The binder, a nanobody, covers a helical face of a TPM domain-containing protein from Bacteroidota, where charged side chains surround patches of nonpolar surface. Nothing described here has been made or assayed: structures and outcomes alike are computed.

Target sequence: MLSKEQKNTIVKTIQQAESFTSGEIRVYLNRTGSDSPMEKATKTFERLGMTRTQERNGVLIYLCFSRHQIAILGDQGINEKVPAGFWDDIYLLLAEHFKKGDFTEGICKAVLKIGENLSIFYPHREDDVNELSNDVLEE

Starting nanobody: QVQLQESGGGLVQAGGSLRLSCAASGSSVESSLMTWYRQAPGKQREWVATMGWSGLTAYASSVEGRFTLSRDNAKNTVYLQMNSLKPEDTAVYYCNLYEGGKDYWGQGTQVTVSS

Backbone model:
């Protein structure tokens, strides 16, 4: 699992990416994984209240290191705007880094790419409020 | 034909500063993830810092607060400003450009920090 320093690095990176966009980015680290990672990610997305953003622009990165599971879930607002293959590109980036054991690096790079894409469609505004909490959740 | 040329390495005393440069050709630093890695003798390559196309950055905890990424888009060049250098920072520093699912590497530049 990730150290407190590694998680803090990821939190800081999420905060930077969110400074460019009104979109919300969350990382969910699951210790045991699931036989249906995308279904687990979807239920977690709902449990964390991520469908409650005004613009439907939340993104969840679900990860289980021990089972090599990666799921990336964008809400409806985002899925309609990102280019074809975008989530596949993020998936490949994460998978390549995890294969090498470079978990923090991979997650940070993925967060940067997601935040930069979100900023095209959901630019940050000075009156934006953070609609969600808990940038990184580990269970 | 993506090519990366690192420069700016050298010998410096502990507490000193160096600025590394990575000049790219064949691809734009504005459309890529630009990463610095370092590798000390006998050790695995270590992630140092990454800059995205918008200028957003992420740093490894070992260098945060001491190292700063920046870029000059007109020169298609990324910089790593290294302050408060320690002997543990001694390594060959590599620039990496990630685009389209592929990594491109420079040849590296040596940084040596003496006590």
């Amino acid at each position: 699992m990730l150290s407190k320093e590694q998680k803090n690095t990821i939190v800081k990176t999420i905060q930077q990416a969110e400074s460019f966009t009104s979109g919300e980015i969350r990382v969910y680290l699951n210790r045991t994984g699931s036989d249906s990672p995308m279904e687990k990610a979807t239920k977690t997305f709902e449990r964390l209240g991520m469908t409650r953003t005004q613009e439907r622009n939340g993104v969840l990165i679900y990860l289980c290191f021990s089972r090599h599971q990666i799921a990336i879930l964008g809400d409806q607002g985002i899925n309609e705007k990102v280019p074809a293959g975008f989530w596949d590109d993020i998936y490949l980036l994460l998978a390549e880094h995890f294969k090498k054991g470079d978990f923090t690096e991979g997650i940070c790079k993925a967060v940067l790419k997601i935040g930069e894409n979100l900023s095209i469609f959901y630019p940050h505004r000075e009156d934006d409020v953070n609609e969600l909490s808990n940038d990184v959740l580990e269970e | 034909q993506v090519q990366l040329q690192e420069s700016g390495g050298g010998l410096v005393q502990a507490g000193g500063s160096l600025r590394l440069s990575c000049a790219a050709s064949g691809s734009s630093v504005e459309s890529s993830l630009m990463t610095w890695y370092r590798q000390a003798p006998g050790k695995q390559r270590e992630w140092v810092a990454t800059m995205g196309w918008s200028g957003l950055t992420a740093y490894a905890s070992s260098v945060e607060g001491r190292f700063t990424l920046s870029r000059d888009n007109a020169k298609n060049t990324v910089y790593l400003q290294m302050n408060s250098l320690k002997p543990e920072d001694t390594a060959v520093y590599y620039c990496n450009l990630y685009e389209g699912g592929k990594d491109y590497w420079g040849q590296g530049t040596q940084v040596t920090v003496s006590s």

Residues are numbered sequentially along each chain, not by an antibody scheme. All edits are in the binder, and each variant is built on and compared with the current lead, initially the starting nanobody.

## Variant 1

With L33I+T50H, predicted affinity decreases sharply. In the current lead, binder Leu33 (CDR1) and Thr50 (CDR2) both rest against target Lys109. The variant cannot be placed reliably, so its contacts are unknown. Branching near the backbone at 33 or a bulky ring at 50 might disturb the fit around that lysine.

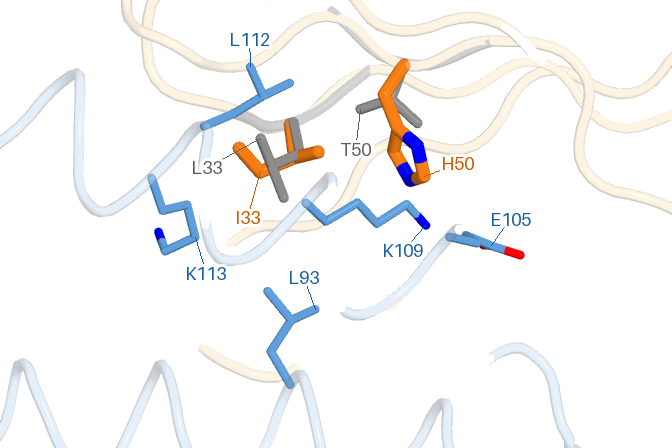
T50H+L33I near target Lys109 and Leu112, overlaid on the earlier pose, with old side chains gray, new ones orange and target residues blue. Dashes in these pictures mark polar contacts in a single prediction; the text goes by what most predictions agree on, which may be fewer bonds.

## Variant 2

T50S+L56N ranks far lower and yields no dependable pose. Binder Leu56, in CDR2, lies against target Gln16, Ala17, Phe20, Leu112 and Glu116. This largely nonpolar patch probably suits a polar asparagine poorly, while serine at 50 removes a methyl group beside target Lys109.

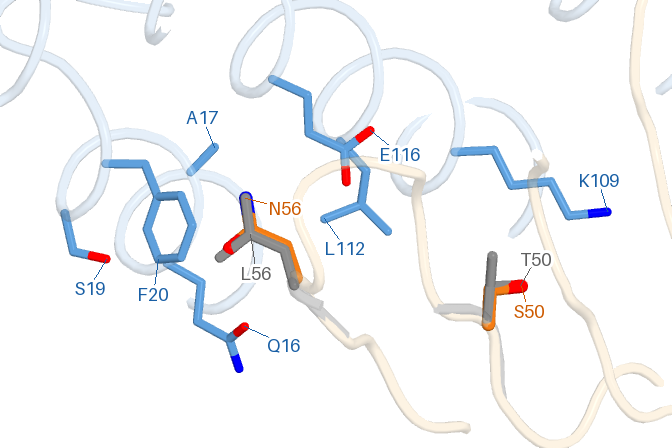
L56N+T50S overlaid on the earlier pose, near target Phe20, Lys109 and Leu112.

## Variant 3

S54V+D103E is predicted to be strongly beneficial and becomes the current lead. In CDR3, binder Asp103 sits near the like-charged target Glu96, whereas the longer Glu103 forms a salt bridge with target Lys100.

In CDR2, Val54 gives up serine's side-chain hydrogen bond to target Glu116 and its contact with target Phe20, but keeps the packing and backbone bond to Glu116. The backbones of binder Gly55 and Leu56 now also bond to that glutamate, although Leu56 loses contact with target Leu112. Either edit could account for the gain.

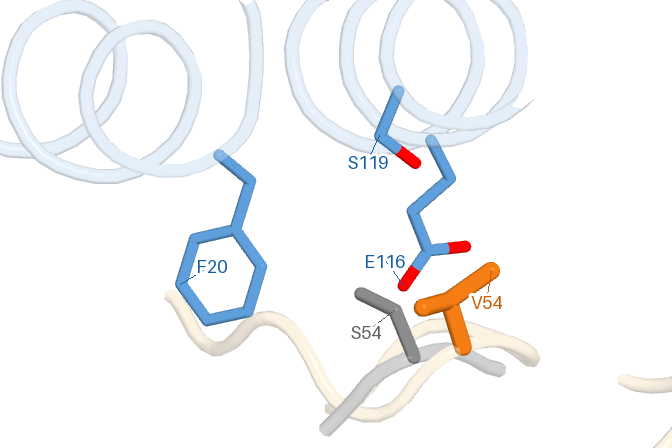
S54V with target Phe20, Glu116 and Ser119.

## Variant 4

L33K+G52A is predicted to be very damaging, and its placement is uncertain. Binder Leu33 contacts target Leu93, Lys109 and Lys113, so a lysine here would bring like charges together. Binder Gly52, in CDR2, only grazes target Leu112 and Glu116, but the loop may have no room there for a methyl group.

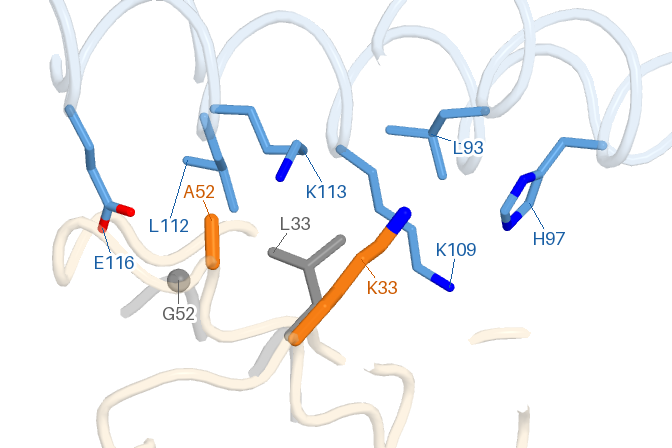
L33K+G52A overlaid on the earlier pose, near target Lys109, Leu112, Lys113 and Glu116.

## Variant 5

Predicted affinity decreases steeply with V54A+E103F. No reliable model of the complex emerges. Alanine offers less surface than binder Val54 for packing against target Glu116, and phenylalanine cannot replace the salt bridge from binder Glu103 to target Lys100.

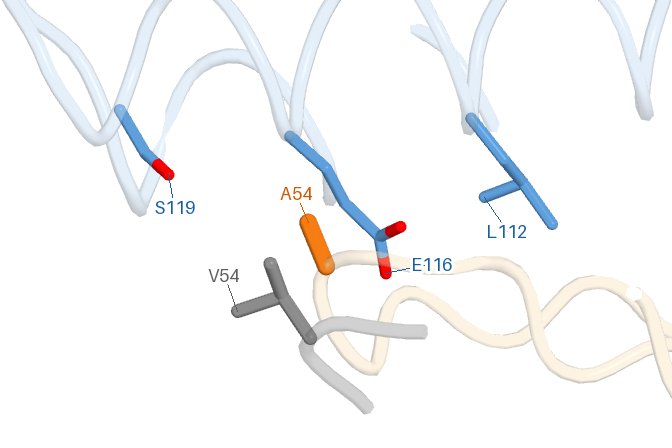
V54A overlaid on the earlier pose, near target Leu112, Glu116 and Ser119.

## Variant 6

A58G+G101L ranks much lower, with no trustworthy pose. Binder Ala58, in CDR2, nestles against target Thr13, Cys108 and Leu112, and glycine would remove its methyl group. In CDR3, leucine adds nonpolar bulk where binder Gly101 just brushes the acidic target Glu96.

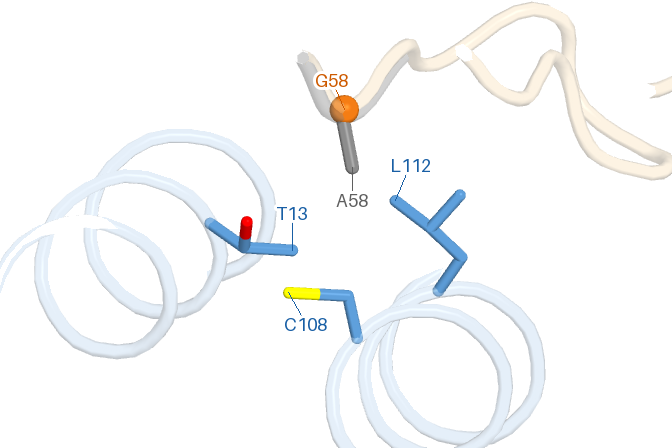
A58G overlaid on the earlier pose, near target Thr13, Cys108 and Leu112.

## Variant 7

G55A+G101L is predicted to weaken binding greatly. Binder Gly55 bonds to target Glu116 through its backbone, but the variant's pose is too uncertain to show whether alanine does too. G101L recurs from the previous variant, which makes it a suspect, though it is never tried alone.

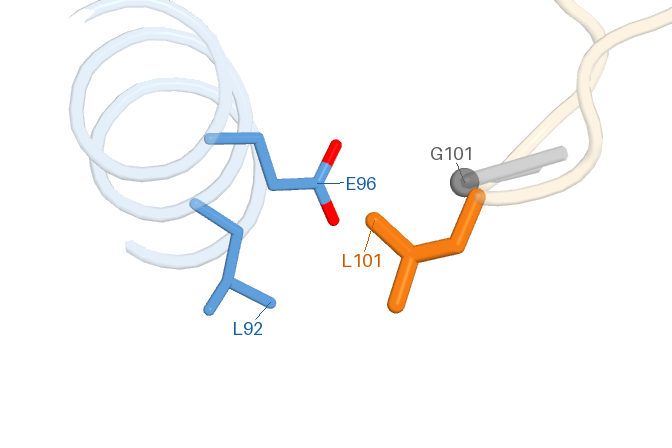
G101L overlaid on the earlier pose, near target Leu92 and Glu96.

## Variant 8

V54I+T57N ranks lower. Binder Ile54 reaches target Phe20 and still touches Glu116, but the backbone bonds from binder residues 54 to 56 to that glutamate disappear. Binder Asn57 keeps the backbone bond to target Gln16 without threonine's side-chain bond, and binder Ala58 loses contact with target Leu112. The added packing apparently does not make up for these losses.

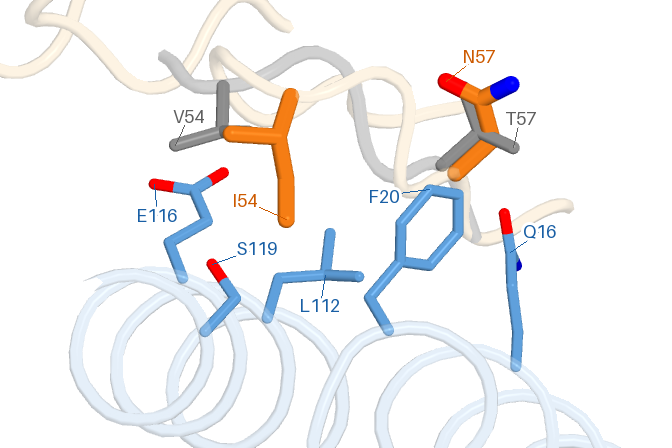
V54I+T57N with target Gln16, Phe20 and Glu116.

## Variant 9

With S28I+L33T, predicted affinity increases, and this variant becomes the current lead. Binder position 28, in CDR1, has no lasting target contact before or after. Thr33 gives up leucine's packing against target Leu93, Lys109 and Lys113, only skimming the last.

Elsewhere, binder Ser31 gains a backbone hydrogen bond to target Lys113, and binder Leu56 meets target Gly115. The benefit may be indirect, since the edited residues' own contacts do not explain it.

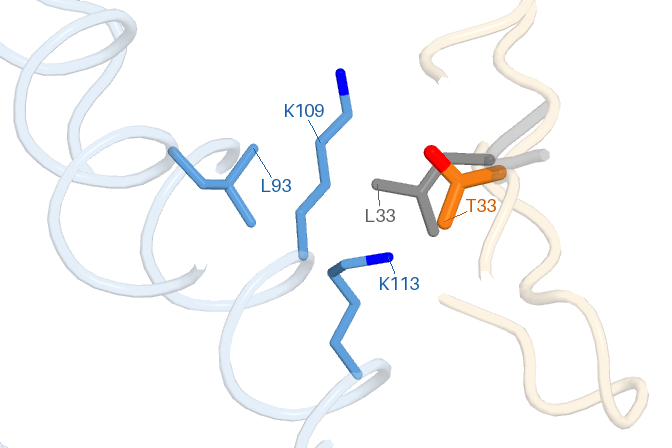
L33T with target Leu93, Lys109 and Lys113.

## Variant 10

G52L+G55F is predicted to be highly deleterious and leaves the pose unresolved. Large side chains replace binder Gly52, at the edge of target Leu112 and Glu116, and binder Gly55, whose backbone bonds to Glu116. Glycine allows tight spacing and unusual backbone angles, and the loop may need that at one of these sites or both.

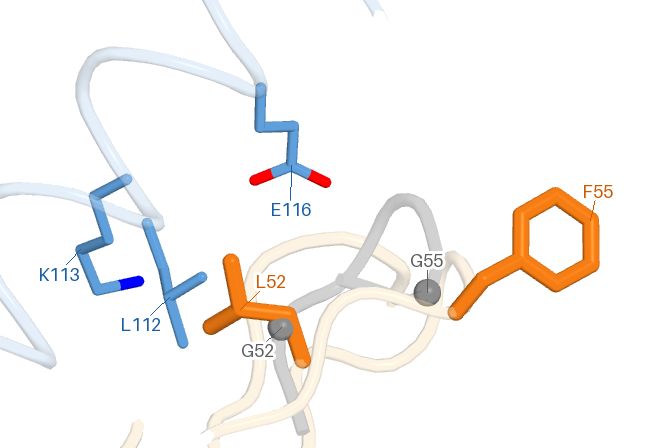
G52L+G55F with target Leu112, Lys113 and Glu116.

## Variant 11

T57Y+Y98L is predicted to weaken binding. Binder Tyr57 keeps the backbone bond to target Gln16 and adds packing against it. In CDR3, however, binder Leu98 makes only glancing contact with target Leu93 and Lys113, where tyrosine leans on Leu93. Binder residues 53 to 55 also lose their backbone bonds to target Glu116, which plausibly contributes to the decline.

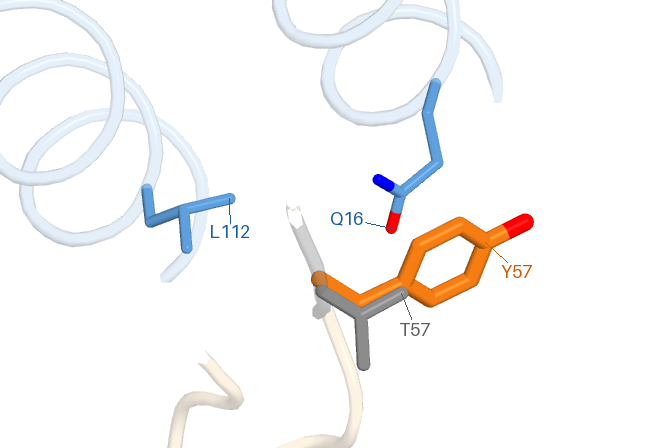
T57Y with target Gln16 and Leu112.

## Variant 12

V54L+L56K ranks far below the current lead, and no convincing pose is found. Lysine puts a charge where binder Leu56 covers target Ala17, Phe20 and Leu112, which is likely costly even with Glu116 nearby. Leucine at 54 might also unsettle the backbone bonds to that glutamate.

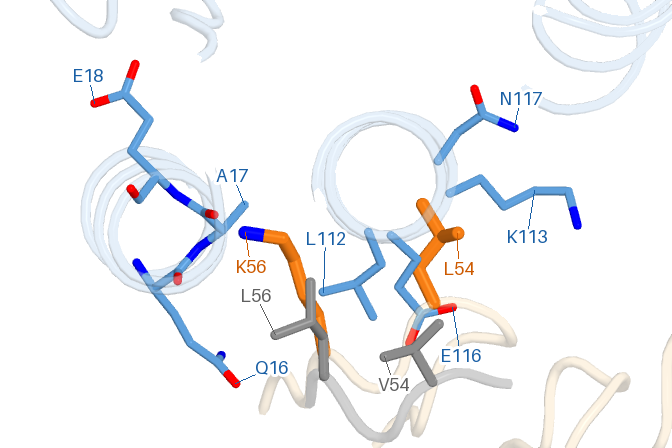
L56K+V54L overlaid on the earlier pose, near target Ala17, Leu112 and Glu116.

## Variant 13

T33L+G55H is predicted to be advantageous and takes over as the current lead. Restored binder Leu33 lies against target Lys109 and Lys113, probably along their nonpolar stems, where threonine makes little contact. Binder His55 keeps glycine's backbone bond to target Glu116. Position 55 can therefore carry a side chain, although the contacts do not show whether histidine itself helps.

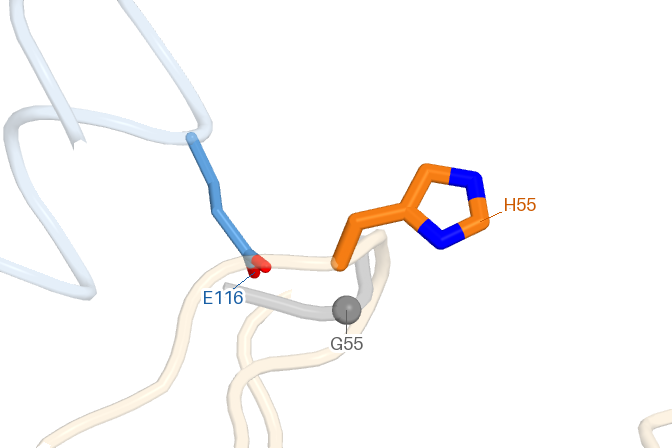
G55H with target Glu116.

## Variant 14

Predicted affinity decreases with L33Q+W53K. Binder Gln33 still touches target Lys109 and Lys113 and adds a hydrogen bond to the Lys109 backbone. Binder Thr35 also gains a bond to Lys109, and binder Glu103 regains its lapsed salt bridge with target Lys100.

In CDR2, Lys53 keeps the backbone bond to target Glu116 but lacks tryptophan's packing and forms no salt bridge. Binder Val54 and His55 lose their backbone bonds to Glu116, and Leu56 leaves target Leu112. These losses seem to outweigh the new polar contacts.

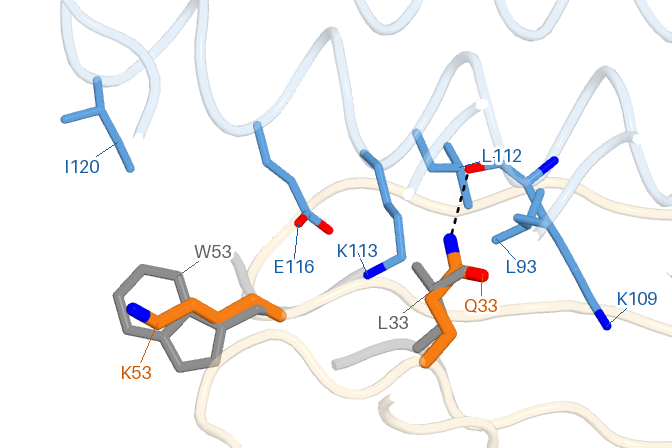
L33Q+W53K with target Lys109, Lys113 and Glu116.

## Variant 15

G52A+L56I is predicted to be severely damaging, with no reliable placement. Isoleucine is as nonpolar as binder Leu56, but its earlier branch may fit poorly among target Ala17, Phe20 and Leu112. Alanine could instead be responsible, as every variant replacing binder Gly52 ranks far lower.

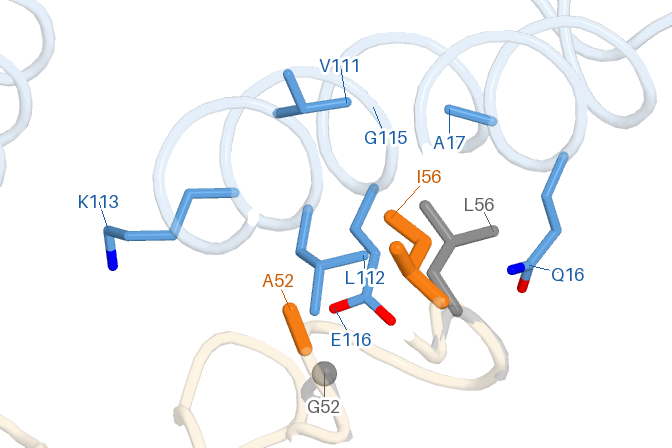
L56I+G52A overlaid on the earlier pose, near target Ala17, Leu112 and Glu116.

## Overall best design

Variant 13 ranks far higher than the starting nanobody and has a confidently modelled interface. It carries S28I+S54V+G55H+D103E, with position 33 back to leucine.

Final sequence: QVQLQESGGGLVQAGGSLRLSCAASGSIVESSLMTWYRQAPGKQREWVATMGWVHLTAYASSVEGRFTLSRDNAKNTVYLQMNSLKPEDTAVYYCNLYEGGKEYWGQGTQVTVSS

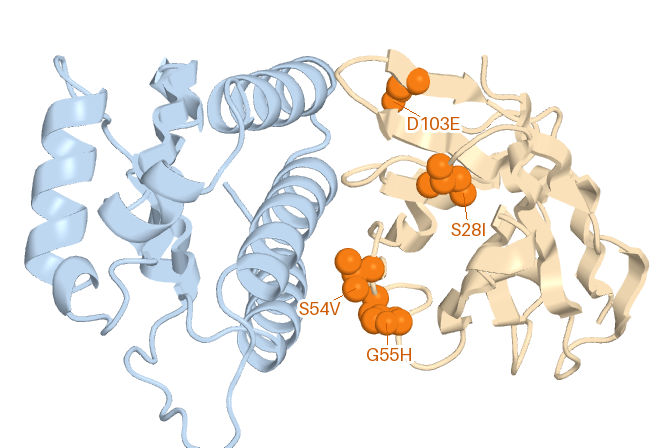
The whole final complex, with the target pale blue, the binder pale orange and side chains that differ from the start as orange spheres.

## What the predictions favor

The predictions favor a CDR2 loop whose backbone at positions 53 to 56 hydrogen-bonds to target Glu116. In the binder, that goes with glycine at 52, tryptophan at 53, valine at 54, histidine or glycine at 55, and leucine at 56 over the target's nonpolar patch. Small binder residues complete the fit: Thr50 against target Lys109, Thr57 bonded to target Gln16, and Ala58 against target Cys108 and Leu112.

Outside CDR2, the favored binder has leucine at 33 along the target lysines, though threonine is tolerated, and an aromatic Tyr98 on target Leu93. Glutamate at 103 accompanies a large predicted gain, but its salt bridge is absent from the final model. Unedited framework residues also contribute: binder Tyr37 bonds to target Glu105 and Lys109, binder Trp47 covers target Thr9, Glu105 and Cys108, and binder Glu64 pairs with target Lys12.

Since every edit comes paired, the cautions are inferences: avoid replacing binder Gly52 or Leu56, adding bulk at 101, placing positive charge at 33, or gaining new contacts at the cost of the backbone bonds to target Glu116.